# Side-chain swaps in a minibinder against GldH

The binder covers a surface of the gliding motility-associated lipoprotein GldH made of a β-sheet edge and a neighboring helix. The sheet offers backbone groups for pairing, along with tyrosines and aspartates, while the helix presents both hydrophobic and charged side chains. The structures and binding effects described here are inferred by computation, and none has been measured.

Target sequence: MLKHLSAFIFLLLMINMATFAQSGKKPVPATKTSSANKTTPASNKRPAKLRSSWGLFLSDTLPKSQVVKLLDSALVVRDEKNHVYPVISFAFTYEQHQPYLNDTTGQPGIYKDYTGDNFKTSRLPALWSTRLKESLQQGDVLYFDDILIEYAPDKIYRAPSLRIDVK

Starting minibinder, 73 residues: QIELIEDGIAQQRIYVPMPDGHEAFITINVPKNISEESFREKVFDMAKRFLGFTSISQVPESVFERYYRELKQ

Computed backbone of the complex, before any changes:
Amino acid sequence: MLKHLSAFIFLLLMINMATFAQSGKKPVPATKTSSANKTTPASNKRPAKLRSSWGLFLSDTLPKSQVVKLLDSALVVRDEKNHVYPVISFAFTYEQHQPYLNDTTGQPGIYKDYTGDNFKTSRLPALWSTRLKESLQQGDVLYFDDILIEYAPDKIYRAPSLRIDVK
Amino acid sequence: QIELIEDGIAQQRIYVPMPDGHEAFITINVPKNISEESFREKVFDMAKRFLGFTSISQVPESVFERYYRELKQ
């Protein structure tokens, strides 16, 4: 058990610390509690650097086949100690290169269409992930903005935006 | 809000009310001189593909009227 889990956990810790929950090595409480010698309520130390990922990927240019595999993945926000914070909402924008036919000249053109919504989850809804699996092409861009996390009870912070370019 | 991006093509963001009352959006690129009929078809096509609409009647008439008027200013 431990041997098999050690290799598995090592890989997950390198790739997805958020999934295993940031255990006692990374939780903020040791740092904050020791700095509050007068036993004040633990002020949640504001994270200096938050990182946002889609599954295991930061902002990047990814092959279409990889992006399709990510469509059902959650947004994950971590601090510099790899403590995971739940994503409560985000804004999503899909940039698609769209061919059009000019009704006057009959000539084809290409321009960018944008479609988007706001979601109160950490994942795209099934309608969106299904439609994107069908429509994604090279040159498309996915934007995840206004990523809100619950850092602590009643403490909402905005995490960095993500941009995924499809190659 | 309207932005001219090239050769008489307007880019317009259109907020579309969803059945539960929240607003999603589409951004379309259309010729400034587009007919109203073609404009409505473009808006519905985007709503169908990404917002799950199955009938043009699911787009409120006020959305077509407001944004077509905005385009024609």

At the start, the binder's third strand pairs with the sheet, the backbones of F25 and T27 hydrogen-bonding to target G116 and Y114. On the same strand, H22 and A24 meet target D117, and N29 reaches target Y111, K112 and D113. From the binder's first helix, K42 and M46 contact target D113, while F50 sits among target Y94, T115, W128 and R131. Each design is made from, and compared with, the best one so far, called the baseline.

Design 1. H22N is predicted to destabilize the complex. The histidine, on the third strand, hydrogen-bonds to target D117. Asparagine can also donate a hydrogen bond, but it has less reach and may fall short of the carboxylate. This remains a guess, because the variant cannot be placed reliably on the target.

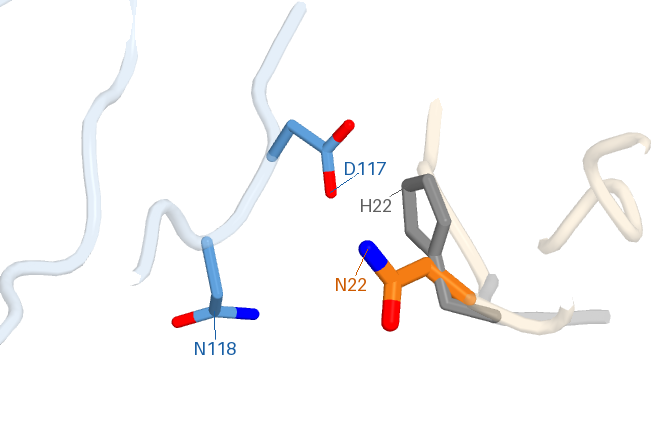
H22N is overlaid on the earlier pose, with the old side chain in gray, the new one in orange and target D117 and N118 in blue. Throughout, dashed lines are the polar contacts of just the one model drawn; the text goes by what most predictions agree on, which may be fewer bonds.

Design 2. L51Q is predicted to be tolerated, with no clear gain. The leucine, in the first helix, only grazes target T115, L127 and W128, whereas glutamine hydrogen-bonds to T115 and the backbone of G116. These bonds may merely repay the cost of taking an amide out of water. The baseline keeps its leucine.

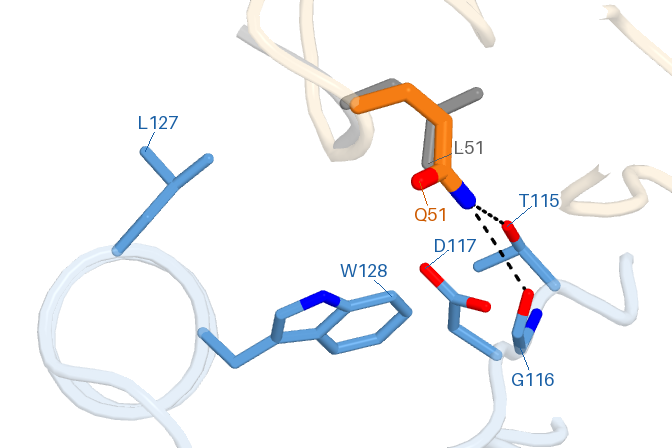
L51Q is shown with target T115, G116, L127 and W128.

Design 3. Y15D is superior by the score and becomes the baseline. Neither residue at this second-strand position holds a lasting contact with the target. The pose shifts, with binder T27 gaining a hydrogen bond to the backbone of target Y114 and binder N29 losing its bond to that of target K112. The contacts do not readily explain the improvement.

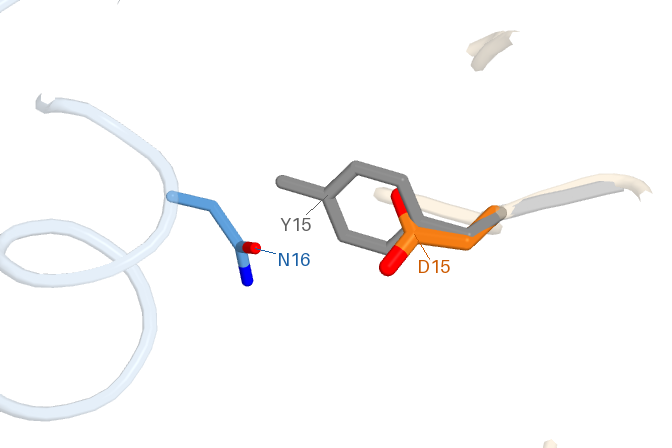
Y15D is shown with target N16, the old binder overlaid on the new pose.

Design 4. T27I is predicted to stabilize the complex greatly. Isoleucine preserves the third strand's backbone pairing and packing with target Y114, giving up only threonine's additional hydrogen bond to that residue. Elsewhere, binder N29 regains the backbone of target K112, binder K42 forms a salt bridge with target D113, and binder R49 bonds to target Q96. Both side chains are β-branched and suit a strand, but the larger, nonpolar one probably lies better against a tyrosine ring. The baseline is now Y15D+T27I.

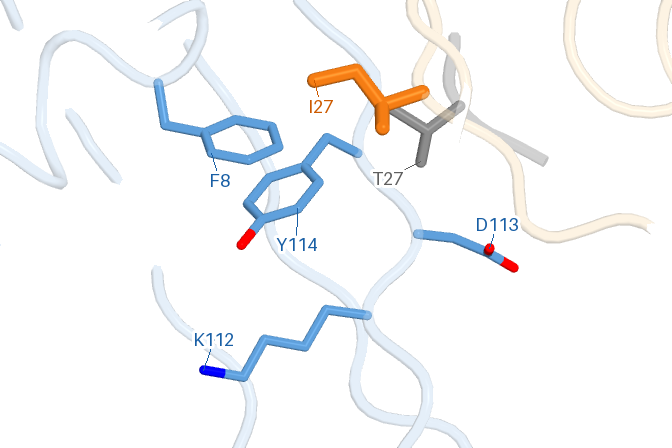
T27I is shown with target K112, D113 and Y114.

Design 5. With F50Y, the design is inferior by the score. Phenylalanine projects from the first helix into a pocket lined by target Y94, T115, W128, R131 and L132. Tyrosine adds hydrogen bonds to target Q96 and S135, but contact with L132 disappears, as does the bond from binder R49 to Q96. The pocket seems to prefer a wholly nonpolar ring, even when a hydroxyl can find partners.

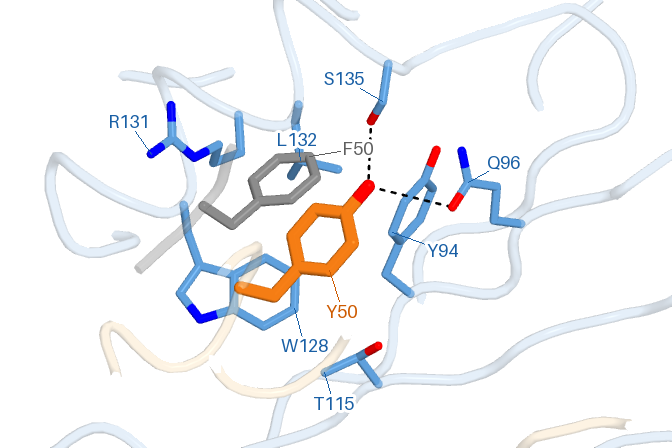
F50Y is shown among target Y94, Q96, W128, L132 and S135.

Design 6. G52Y is predicted to be severely damaging. The loop glycine lies at the fringe of target L127, while tyrosine engages target R131 and hydrogen-bonds to E134. The pose shifts, however, and E6 on the binder's first strand loses the contacts it makes in the baseline with target Y100 and N102. Glycine may permit a loop shape that a bulky residue cannot, so that a local gain costs contacts elsewhere.

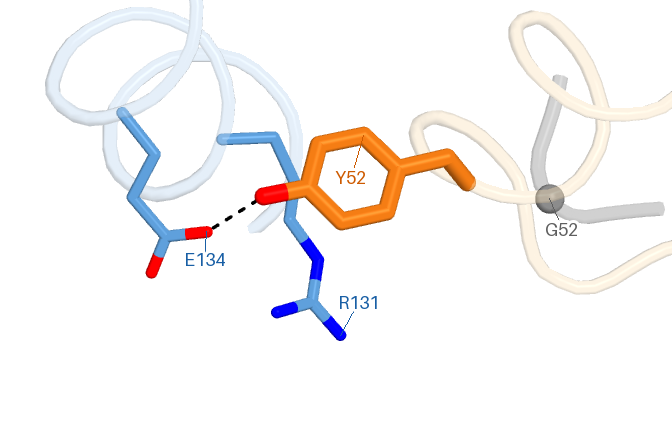
G52Y is shown with target R131 and E134, the old binder overlaid on the new pose.

Design 7. F50R is predicted to destabilize the complex severely. The ring that filled the pocket around target Y94 and W128 is gone, and no dependable binding arrangement emerges. Arginine would bring a positive charge into largely hydrophobic surroundings next to target R131. As with tyrosine, added polarity is the likely problem.

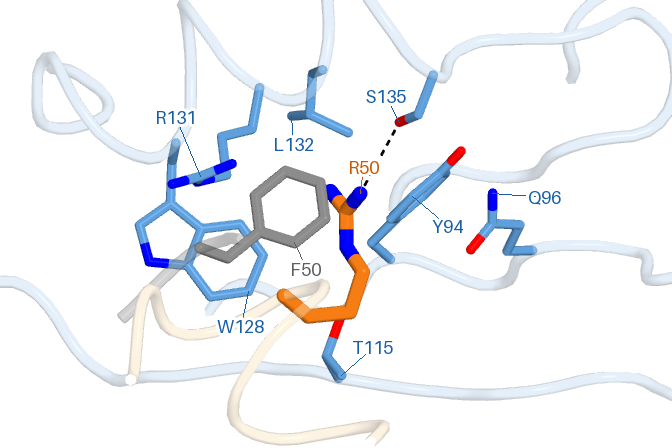
F50R is shown with target Y94, T115, W128 and R131.

Design 8. The pair R13H+A24S is inferior by the score. Position 13, on the second strand, has no persistent target contact before or after, and serine at 24 rests against target D117 just as alanine does. The contacts leave the decline unexplained, and neither swap can be blamed alone.

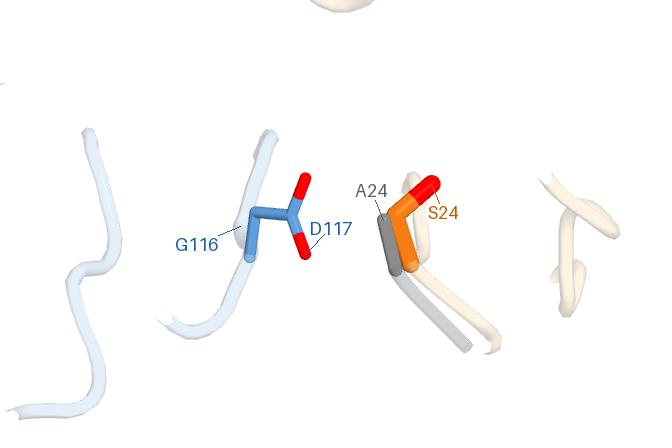
A24S is shown beside target G116 and D117.

Design 9. L51I is predicted to be highly damaging. In the baseline, leucine leans on target T115, but with isoleucine the binder's placement becomes uncertain. Since glutamine is tolerated here on an earlier baseline, shape may matter more than hydrophobicity. Of the three, only isoleucine branches at the β-carbon, which can crowd a helix.

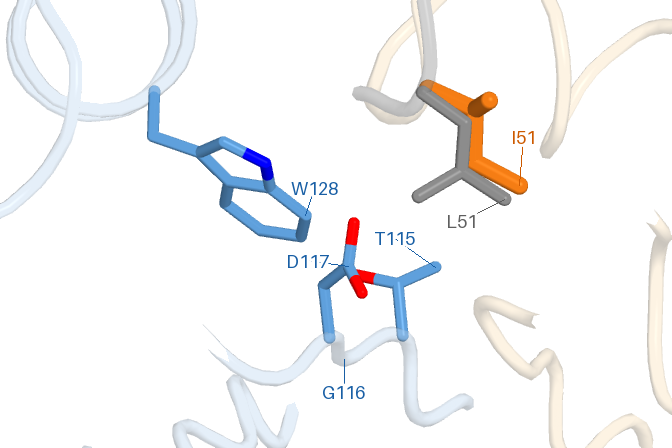
L51I is shown with target T115, G116, D117 and W128.

Design 10. By the score, A24N is far inferior. Alanine's methyl group fits against target D117 beside the paired strands, and the asparagine variant yields no trustworthy pose. There may be little room for a larger, polar side chain, a reading also consistent with the design that contains A24S.

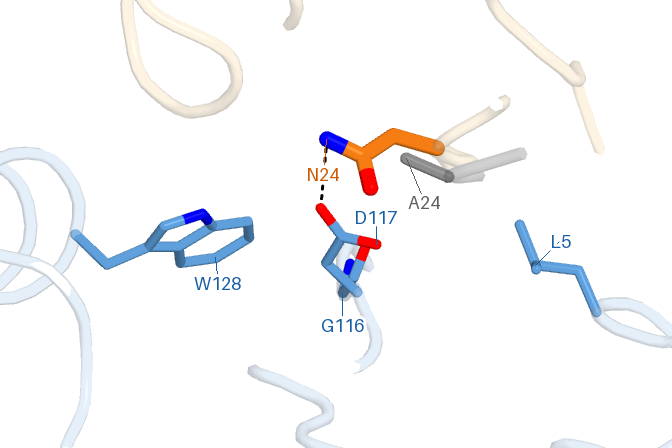
A24N is shown with target G116, D117 and W128.

Design 11. Together, I26A+F50Y are predicted to destabilize the complex greatly. Third-strand position 26 makes only glancing contact with target Y114 and T115 in either form. Binder Y50 again bonds to target S135 and lacks the contact with L132. The pose shifts, separating binder K42 and M46 from target D113, and binder R49 from target Q96. The loss is larger than for F50Y alone, suggesting that I26 may support the binder's own fold.

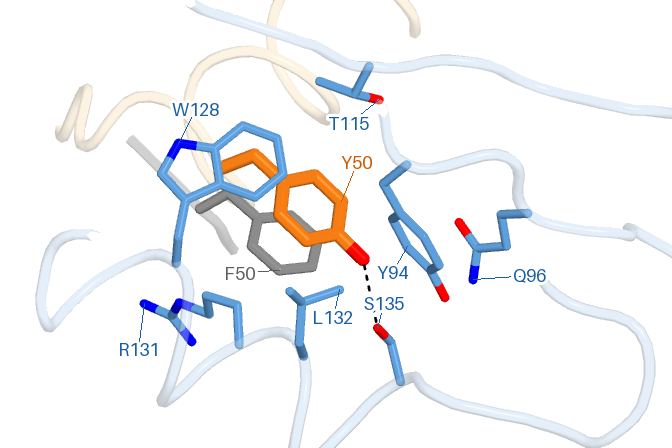
The F50Y swap of this pair is shown with target Y94, W128, R131 and S135.

Design 12. Q11M is predicted to be damaging. Glutamine, on the second strand, hydrogen-bonds to the backbone of target K112. Methionine lacks the amide and instead settles against L5, F8 and I9 in the target's hydrophobic N-terminal segment. That packing appears to be a poor substitute for a bond to the sheet.

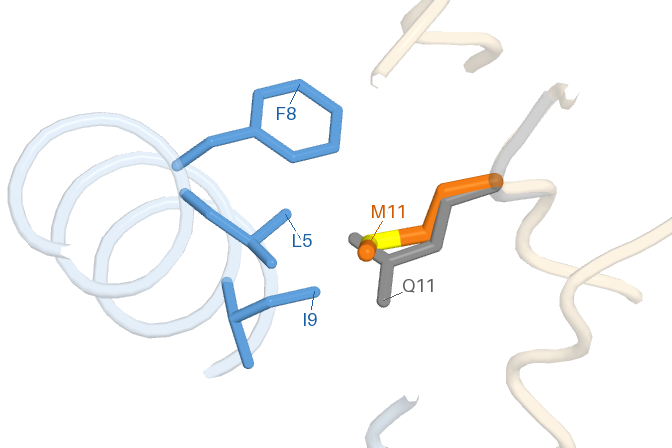
Q11M is shown with target L5, F8 and I9, the old binder overlaid on the new pose.

Design 13. E6D leaves the score essentially unchanged. Although the pose shifts, aspartate reproduces glutamate's hydrogen bonds to target Y100 and N102 and its packing against Y100. The carboxylate seems able to serve at either length. The baseline retains E6.

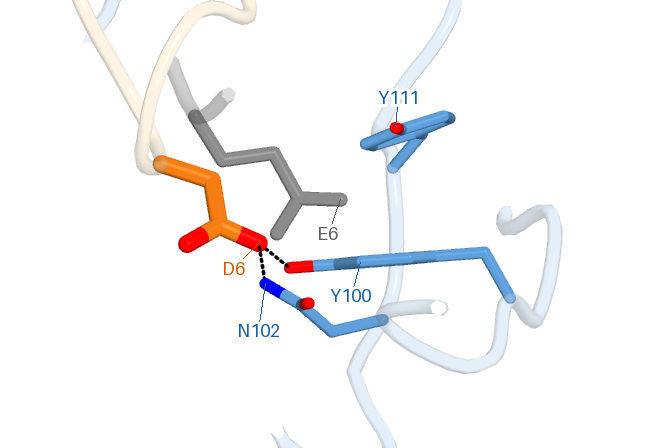
E6D is shown with target Y100, N102 and Y111.

Design 14. Q11V is predicted to destabilize the complex strongly. The bond to the backbone of target K112 gives way to packing against target I9, while binder E3, I5 and R13 pick up target F8, L5 and N16, respectively. Valine suits a strand, but it is short and has no polar tip. As with methionine, new contacts near the target's N terminus apparently fail to compensate.

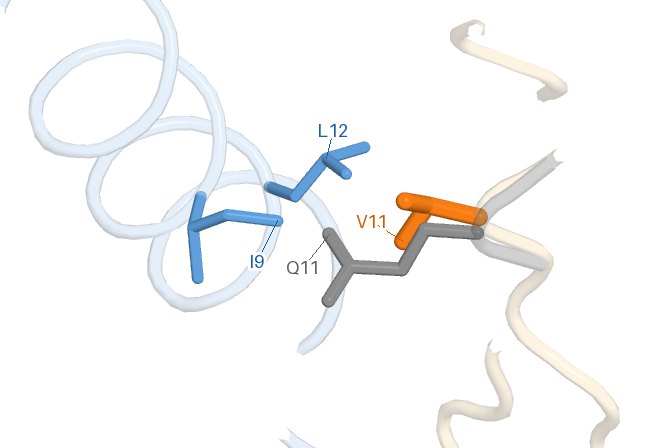
Q11V is shown with target I9 and L12, the old binder overlaid on the new pose.

Design 15. F25V+M46H is predicted to be tolerated, but brings no advantage and is not kept. Valine maintains the backbone pairing with target G116 while losing the ring's packing against T93 and G116. Histidine hydrogen-bonds to target D113, which methionine only rests against, and binder K42 loses its salt bridge there. Binder D7 and I9 also gain contacts with target N102. Gains and losses may cancel, but the two swaps cannot be judged separately.

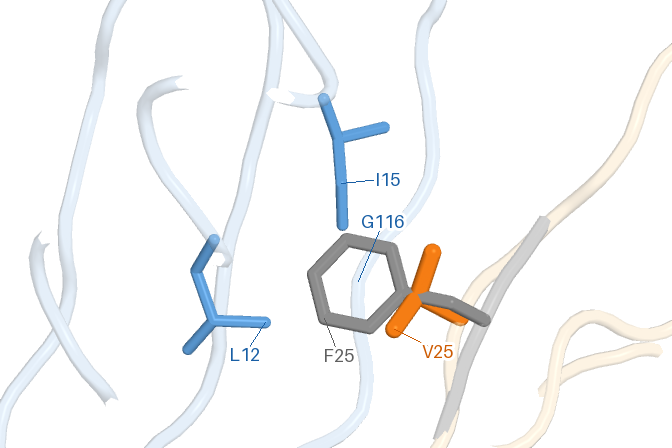
F25V is shown with target L12, I15 and G116, the old binder overlaid on the new pose.

Design 16. N29D+M46L comes out about level with the baseline by the score. On the third strand, aspartate keeps contact with target Y111 and K112 but drops the hydrogen bond to D113, as might be expected between two acids. Leucine lies against target D113 much as methionine does. Binder P31 gains packing with target Y111, which may help offset contacts lost by binder E6, Q11 and R49. Neither swap is carried forward.

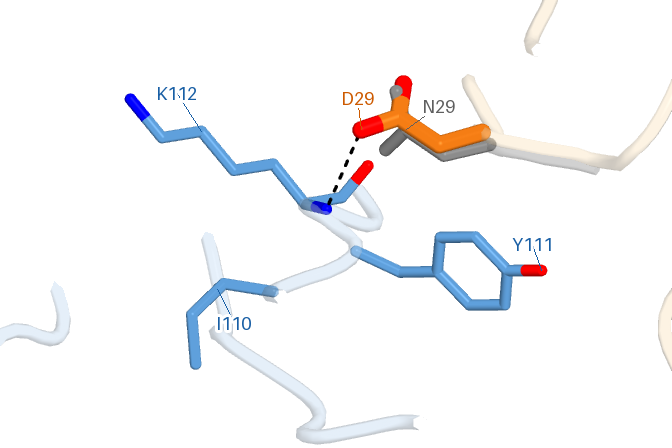
N29D is shown with target I110, Y111 and K112, the old binder overlaid on the new pose.

Design 17. I5V+M46R is predicted to be advantageous, and both swaps enter the baseline. On the first strand, valine packs against target Y111, which isoleucine hardly reaches, and binder E6 gains a hydrogen bond to the same tyrosine. Arginine replaces methionine's packing against target D113 with a salt bridge and adds hydrogen bonds to target Q96 and T115. Binder K42 and R49 give up their links to D113 and Q96, and R49 now lies against target R131 despite their like charges. A long, positive side chain at 46 plausibly suits this acidic, polar patch, though the credit belongs to the pair.

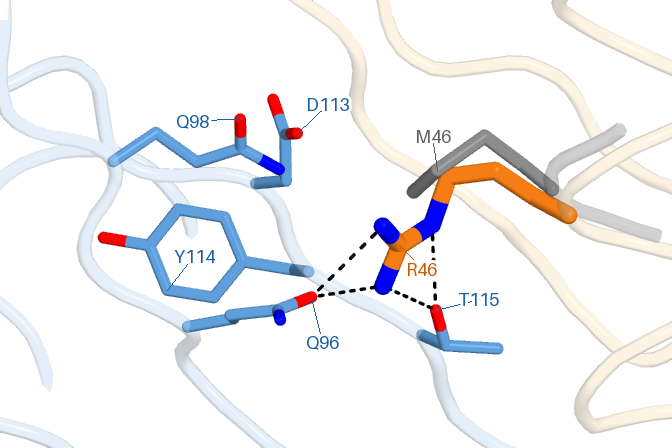
M46R is shown with target Q96, D113 and T115.

Design 18. Q1G is predicted to be neutral. The binder's first residue lies in a loop and makes no sustained contact with the target as either glutamine or glycine, so there is probably little to lose. The baseline stays as it is.

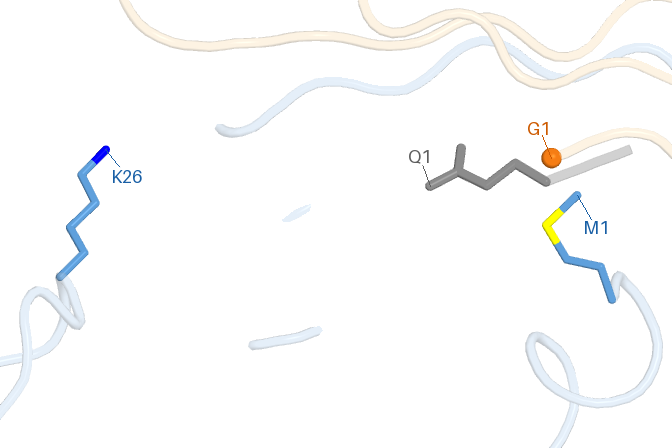
Q1G is shown with target M1 and K26.

Design 19. Q1E+Q11Y is far inferior by the score. Glutamate gives the previously unengaged first residue a contact with target L12. Tyrosine keeps a hydrogen bond to the backbone of target K112 and packs against target I9, K112 and Y114, but binder R46 loses its salt bridge to target D113. The bulky ring may disturb that region, although its effect is not isolated from that of Q1E.

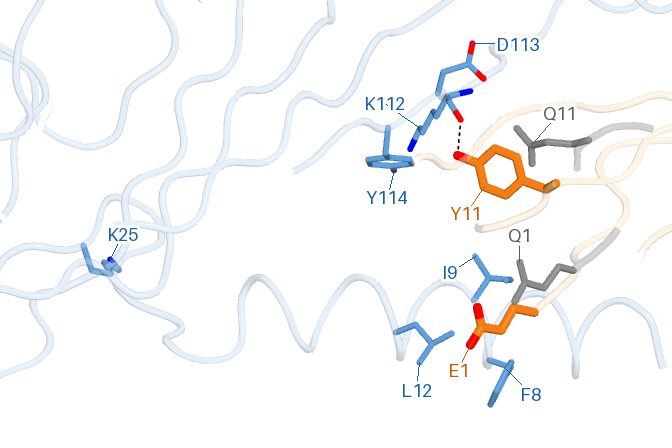
Q1E+Q11Y is shown with target I9, L12, K112, D113 and Y114.

The best design overall is design 17, which carries I5V+Y15D+T27I+M46R. It is far superior to the start by the score, and its interface is predicted with confidence.

Final sequence: QIELVEDGIAQQRIDVPMPDGHEAFIIINVPKNISEESFREKVFDRAKRFLGFTSISQVPESVFERYYRELKQ

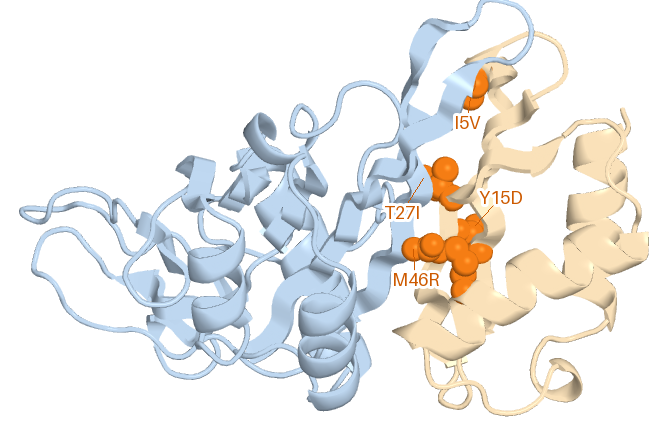
The whole final complex is shown with the target in pale blue, the binder in pale orange and the side chains that differ from the start as orange spheres.

For this target, the predictions favor a binder strand that pairs through positions 25 and 27 with target G116 and Y114, with a nonpolar, β-branched isoleucine at 27. Along that strand they favor a small alanine at 24 and histidine at 22, both facing target D117. In the binder's helix, they favor phenylalanine at 50 for the pocket around target Y94 and W128, and a side chain without β-branching at 51, followed by glycine in the loop. The preferred polar contacts come from an acid at binder position 6 for target Y100 and N102, glutamine at 11 for the backbone of target K112, and arginine at 46 for target D113, the last tested only alongside valine at 5.

The predictions argue against added polarity at binder position 50, larger polar residues at 24, a bulky ring at 52, and hydrophobic replacements at 11 that touch the target's N-terminal segment. Several inferior designs make new contacts, so any added bond is best weighed against what the rest of the modelled interface gives up.